# Working through mutations in a minibinder for an ArsR family regulator

The target is an ArsR family transcriptional regulator.

Target sequence: MIVVPDKTMKLKYSIIGAGSRILKELDTPQTVSSLWEKVRHSDEVGTFDKYVLILDFLYALGLIEFKEGLLKKVNKNDKEGQMR

Starting binder: NFDEEEKKEEKEIKKFIKLLRKFLKGEISKDEKKEFINDLIEFFEEVDPDGKDREILNELKEKAENDELDKEYVKEFLKYVFFKYAQ

Structure prediction before any mutation:
């Protein structure tokens, strides 16, 4: 059971929740605007400013990359994880 | 008022991400690092409220106290927090 005590805890959940939703919708490489259209109506993401902040968060963690104008999920562990 | 709540949320998210980026770049001040470590602790406590994974939190705190907290550890720590919530 998760207890939501005050406003500060809700904010940290917001980062993780929005990030999870964004990753779910990033099933194929796509533009920032294409992905935004998929997530803009979700309660987790809410605003474009928040969307951009969460993208920056995911990029900083290495969970997404931006290549040739397209956002893509970093999920290639099968080949590269083999040689860790 | 809800507009102010929204801007407060975005400001707090922005501050956390800024501290994370500074830490990963090695450009974080001592005061900023202290604040960042406190944020990491709060993040973890939000996803582990019953303390089942307290050992992981204790390791973070020990590394922080000994100035042994490195970039790869923090990335993995946040990934763990992220995917624990997403379950």
């Amino acid at each position: 059971m998760i207890v939501v005590p005050d406003k500060t805890m809700k904010l940290k959940y917001s980062i993780i929740g929005a990030g999870s939703r964004i990753l779910k919708e990033l099933d194929t490489p796509q533009t920032v605007s294409s992905l935004w259209e998929k997530v803009r109506h979700s309660d987790e993401v809410g605003t474009f400013d928040k969307y951009v902040l969460i993208l920056d968060f995911l990029y900083a963690l290495g969970l997404i990359e931006f290549k040739e104008g397209l956002l893509k999920k970093v999920n290639k562990n099968d080949k590269e994880g083999q040689m860790r | 008022n809800f507009d102010e709540e929204e801007k407060k949320e975005e400001k707090e998210i922005k501050k956390f991400i800024k501290l994370l980026r500074k830490f990963l770049k090695g450009e974080i001040s001592k005061d900023e690092k202290k604040e960042f470590i406190n944020d990491l602790i709060e993040f973890f406590e939000e996803v582990d409220p019953d303390g089942k994974d307290r050992e992981i939190l204790n390791e973070l705190k020990e590394k922080a106290e000994n100035d042994e907290l490195d970039k790869e550890y923090v990335k993995e720590f946040l990934k763990y927090v992220f995917f624990k919530y997403a379950q």

All structures and binding outcomes here are computed predictions, and none has been measured.

## Step 1: E5I+K15R+F83L+Y85F

This variant ranks level with the starting binder, which remains the template. Binder positions 5 and 15 make no lasting contact. On helix 4, L83 only grazes target L63, where F83 packed, and F85 keeps target I16 but loses G17. Those lost contacts seem to matter little.

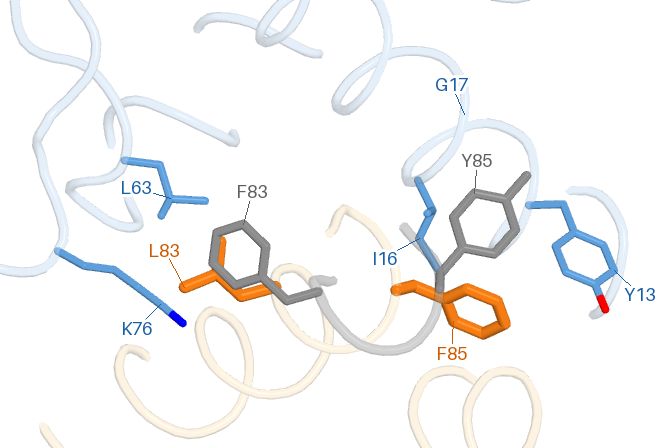
Y85F and F83L near target I16, G17 and L63, with old side chains gray, new ones orange and target residues blue. Throughout, dashed lines are the polar contacts of just the one model drawn; the text goes by what most predictions agree on, which may be fewer bonds.

## Step 2: E5R+E10Q+F82Y+F83L

The set underperforms in silico and is dropped. Y82 hydrogen-bonds to the backbone of target G19 and S20 but loses L23 and L58, so its hydroxyl may suit this greasy patch poorly. R5 also brings positive charge near target K10. Q10 preserves the hydrogen bond to target T47, while L83 leaves target L63.

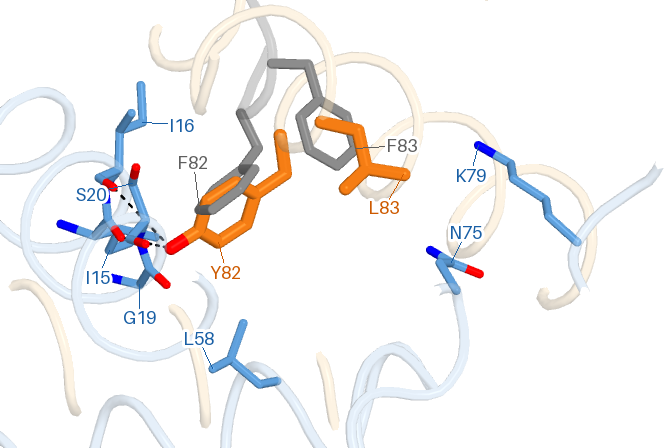
F82Y and F83L with target I16, G19, S20 and L58.

## Step 3: E6L+E10S

The ranking holds steady, and the template stays. Binder position 6 remains off the interface. Serine at 10 gives up the hydrogen bond to target T47 but removes an acid from beside target D49, and the effects may cancel.

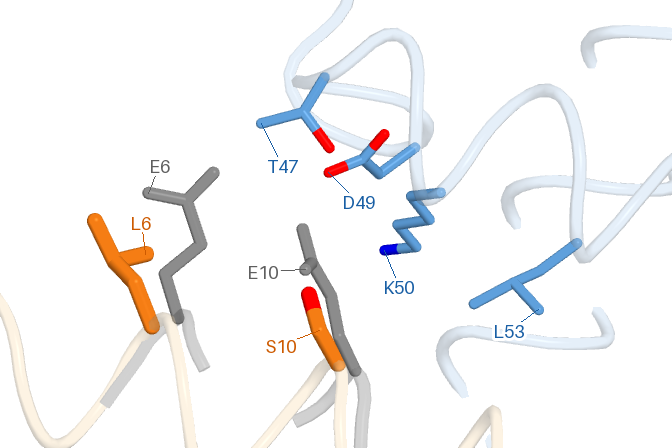
E10S and E6L with target T47, D49, K50 and L53.

## Step 4: E10D+E12D+L24M+F43R

These mutations rank alongside the template and are not kept. D10 only skims the target, D12 makes no lasting contact, and M24 loses target A60. On helix 2, R43 abandons the packing of F43 against target K12, I15 and I16. New contacts from binder K75 to target L61 and binder F82 to target F57 might compensate.

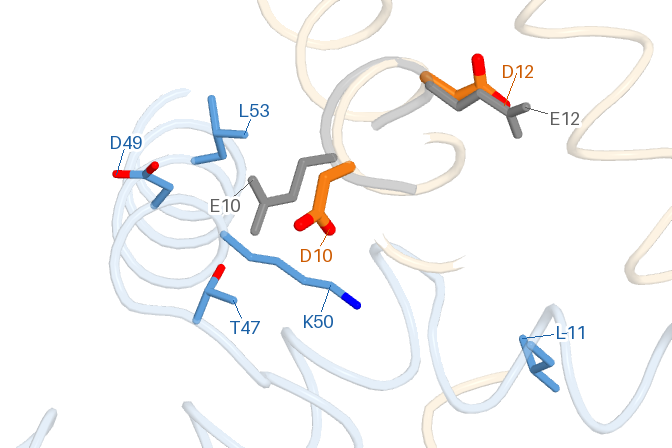
E10D and E12D with target L11, T47, K50 and L53.

## Step 5: R21Q+L24I+F82W

In silico it is a draw, so the template is unchanged. Q21 forfeits the salt bridge to target D56, and I24 still meets target A60. W82 retains the phenylalanine's contacts and adds target F57, so a larger ring apparently fits.

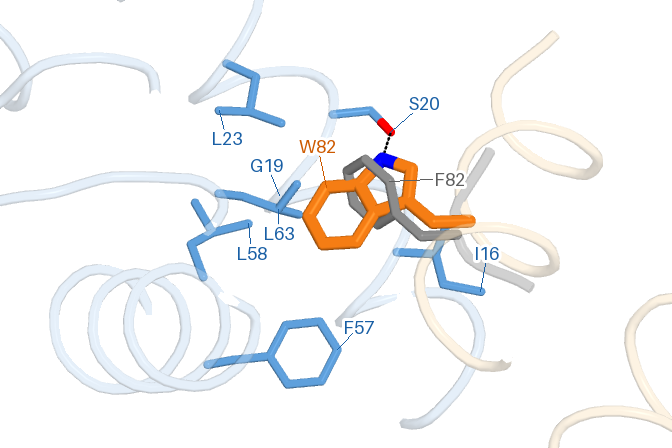
F82W among target I16, L23, F57, L58 and L63.

## Step 6: E10F+Y85H

The pair outperforms the template in silico and replaces it. On helix 1, F10 trades the hydrogen bond to target T47 for packing against D49, K50 and L53. A ring can cover the leucine and the lysine's hydrocarbon stem without repelling the aspartate. H85 keeps target I16 but loses G17. F10 is the more obvious explanation, though neither mutation is tested alone.

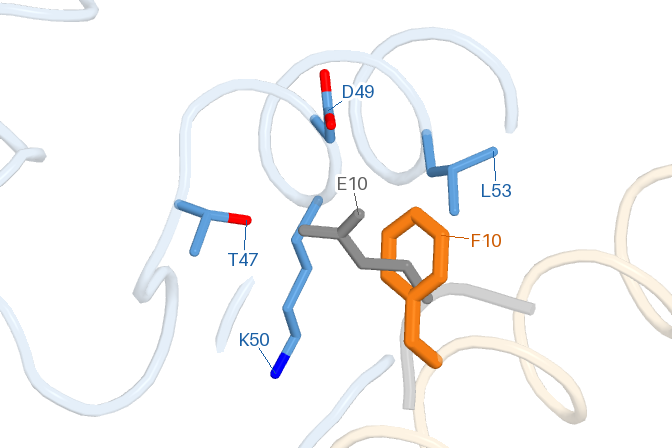
E10F beside target T47, D49, K50 and L53.

## Step 7: E46L+V47W+Y80D

This combination ranks worse and is discarded. At the end of helix 2, L46 touches target M9 but cannot make the glutamate's hydrogen bond to the backbone of target K12. V47 sat against target K12 and I16, whereas W47 merely brushes Y13, perhaps being too bulky. Binder position 80 stays clear of the target.

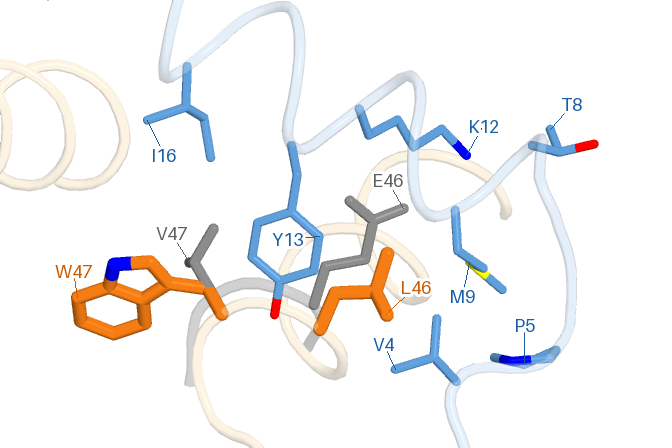
E46L and V47W near target M9, K12, Y13 and I16.

## Step 8: E5L+E76D

No real change in rank follows, and neither is adopted. L5 loses a faint contact with target K10, and D76 gains faint ones with target Q82 and M83. Both positions look peripheral.

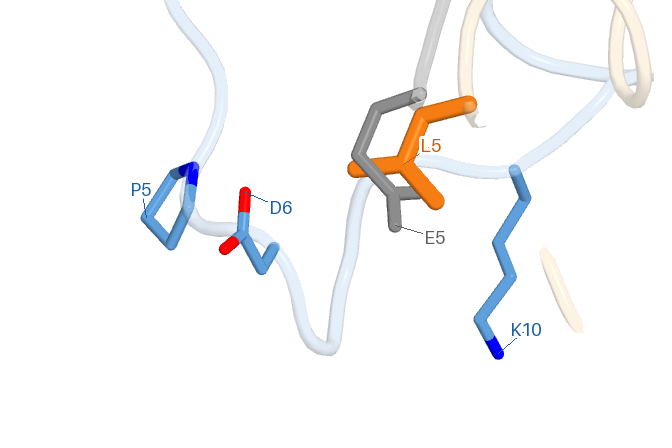
E5L near target P5, D6 and K10.

## Step 9: F10Y+F43K+F82N+A86I

The variant underperforms in silico, so the template stands. N82 puts a small polar amide in a hydrophobic patch, losing target I16, G19, L23 and L58, although I86 picks up S20 and L23. Y10 loses target K50, and K43 loses target I16. Reduced nonpolar packing is a plausible cause, but the whole binder also shifts.

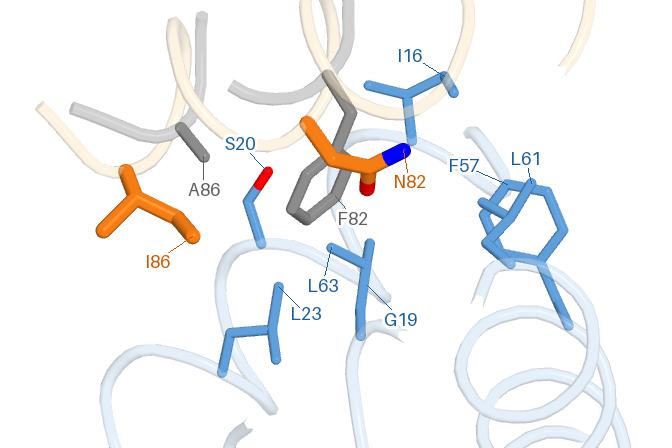
F82N and A86I with target I16, S20, L23, F57 and L63.

## Step 10: E5D+E46R+L78A+F83N

These rank below the template and are left behind. R46 lies against target M9, without the hydrogen bond to the K12 backbone. A78 still meets target L61 with a smaller side chain, N83 loses target G81, and D5 pairs with target K7. The binder moves and its E9 stops hydrogen-bonding to target S14, so the cause is hard to localize.

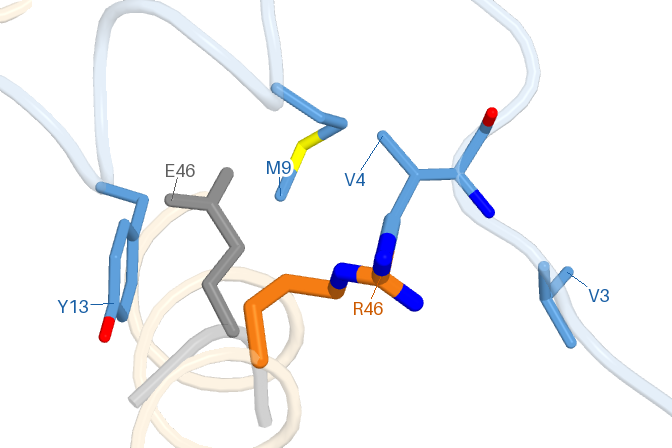
E46R near target M9 and Y13, with the old binder laid onto the new pose.

## Step 11: F10M+L20K

In silico, the pair underperforms and is not retained. M10 reaches the same target residues as F10, and K20 still lies against target F57. Placing a charge beside that hydrophobic surface may be costly, or methionine may cover less than a ring. Binder L24, E46 and V47 lose contacts too.

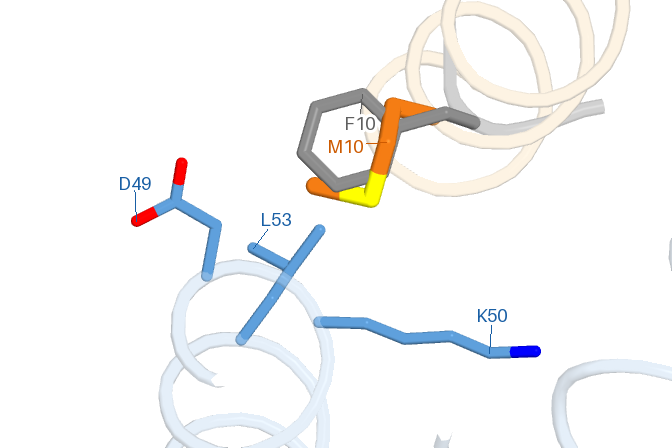
F10M against target D49, K50 and L53.

## Step 12: E5L+E12R+I17V

The result is roughly a tie, leaving the template in place. In a shifted pose, L5 meets target M9, K10 and Y13, while R12 sits near the like charge of target K10. The shorter V17 keeps target L53 but loses F57. Gains and losses may balance.

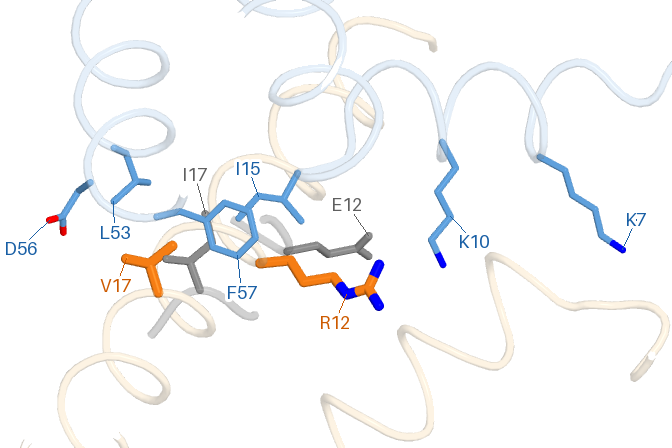
I17V and E12R with target K10, L53 and F57.

## Step 13: K79R+Y80F+F82L

This set ranks better and becomes the template. Binder R79 keeps the lysine's packing against target L61 and L63 and adds a hydrogen bond to the L61 backbone, despite lying near the target's own K79. L82 retains target I16 and G19, exchanges L23, L58 and L63 for F57, and hydrogen-bonds through its backbone to S20. F80 makes no lasting contact. The new hydrogen bonds may help helix 4 settle, but the mutations share the credit.

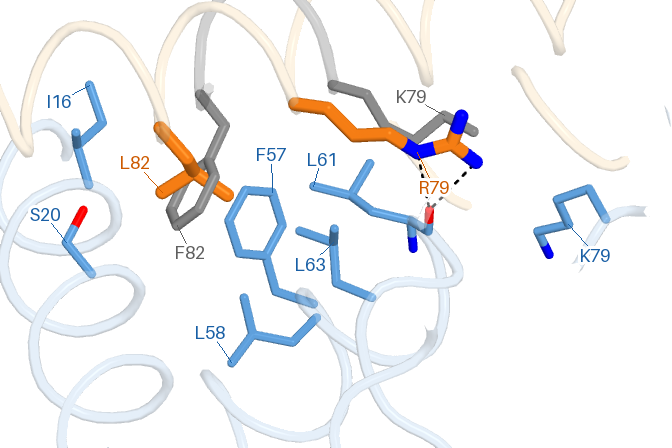
F82L and K79R with target I16, S20, F57, L61 and L63.

## Step 14: E4F+E5L+I17V+F83K

The variant outperforms the template in silico, and all four mutations carry forward. F4, L5 and K83 make no steady contact, and V17 keeps target L53 while losing I15 and F57. Elsewhere, binder E12 gains target L11 and binder L24 regains target A60. The contacts do not really explain the gain, and E5L and I17V were also part of the tie in step 12.

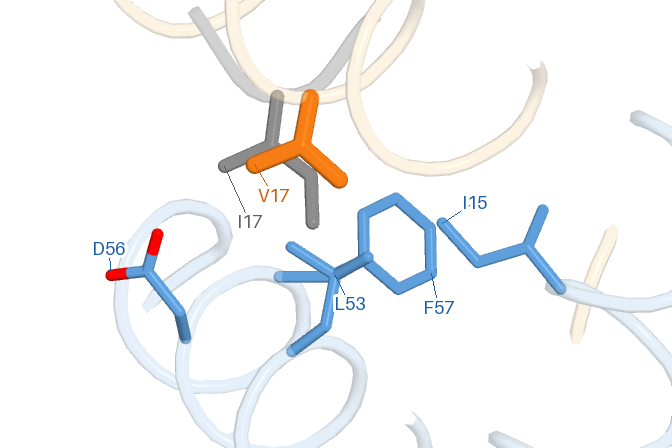
I17V near target I15, L53 and F57.

## Step 15: E12W+D39Y+I56W+R79Q

This one ranks far worse and is dropped. Binder E12 and D39 both formed salt bridges with target K12. Their aromatic replacements cannot, and the bridge from binder E35 disappears too. Q79 keeps the hydrogen bond to the backbone of target L61, and W56 is off the interface. Dismantling the acidic cluster is the likeliest cause.

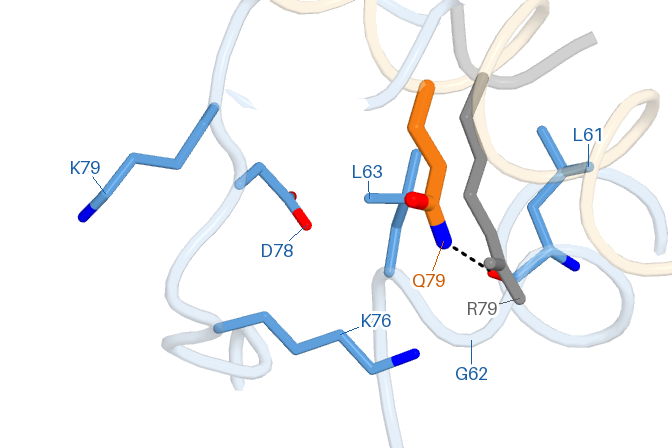
R79Q beside target L61, L63 and K79.

## Step 16: F10D+L82F+H85L

The trio underperforms by a wide margin in silico, and the template is retained. D10 surrenders the ring's packing against target D49, K50 and L53. L85 keeps target I16 but loses G17 and the histidine's hydrogen bond to Y13. F82 touches more of the hydrophobic patch but lacks the backbone bond to target S20. Since earlier templates carry F82, positions 10 and 85 are the stronger suspects.

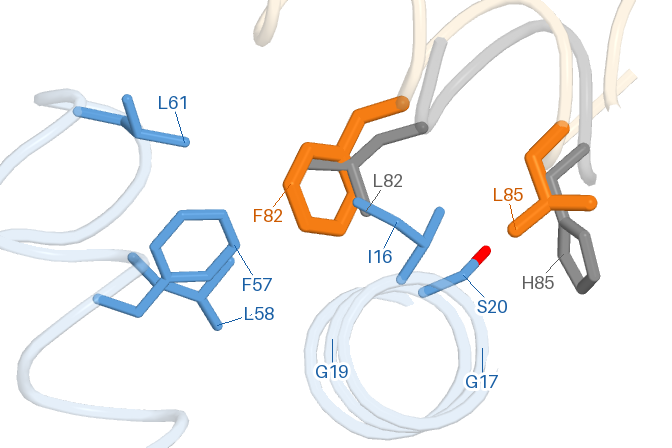
L82F and H85L with target I16, G17, S20, F57 and L61.

## Step 17: K8H+E46M

The rank hardly moves, and the template stays. H8 rests against target L11, as the lysine did. M46 gives up a salt bridge to target K10 but keeps Y13 and adds M9, apparently an even exchange.

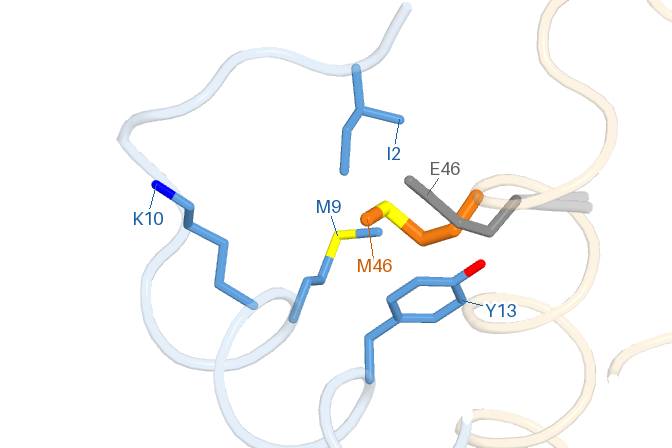
E46M near target M9, K10 and Y13.

## The resulting design

The best design is the template from step 14, carrying E4F+E5L+E10F+I17V+K79R+Y80F+F82L+F83K+Y85H. It ranks far better than the start, with a confidently predicted interface.

Final sequence: NFDFLEKKEFKEIKKFVKLLRKFLKGEISKDEKKEFINDLIEFFEEVDPDGKDREILNELKEKAENDELDKEYVKEFLRFVLKKHAQ

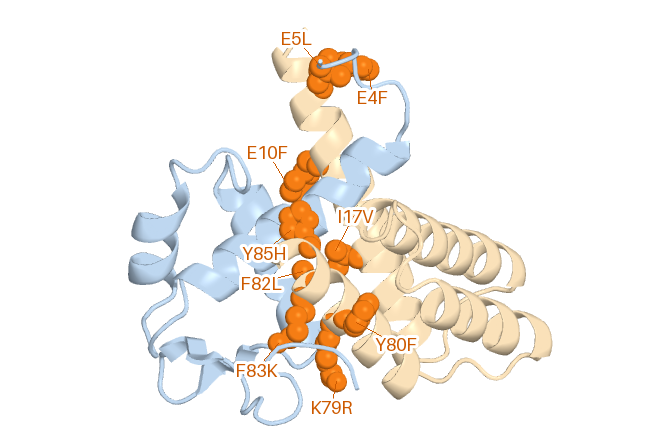
The final complex, with the target pale blue, the binder pale orange and side chains that differ from the start as orange spheres.

## What this target wants

The predictions favor a hydrophobic stripe on binder helix 1. F10 covers target D49, K50 and L53, while I13, F16, V17 and L20 together cover target I15, L53 and F57. Alongside, binder E9 pairs with target K50, and binder R21 with target D56, though that second bridge appears dispensable.

On helix 4, they favor a nonpolar residue at 82, with leucine in the best design, against target I16, G19 and F57. Binder R79 offers a hydrogen bond to the backbone of target L61, and H85 one to target Y13. Around target K12, they favor acids at binder positions 12, 35 and 39.

Variants rank worse when they strip those acids, replace binder F10, put lysine at 20, or put tyrosine or asparagine at 82. Every step combines mutations, so each of these single-position preferences is an inference.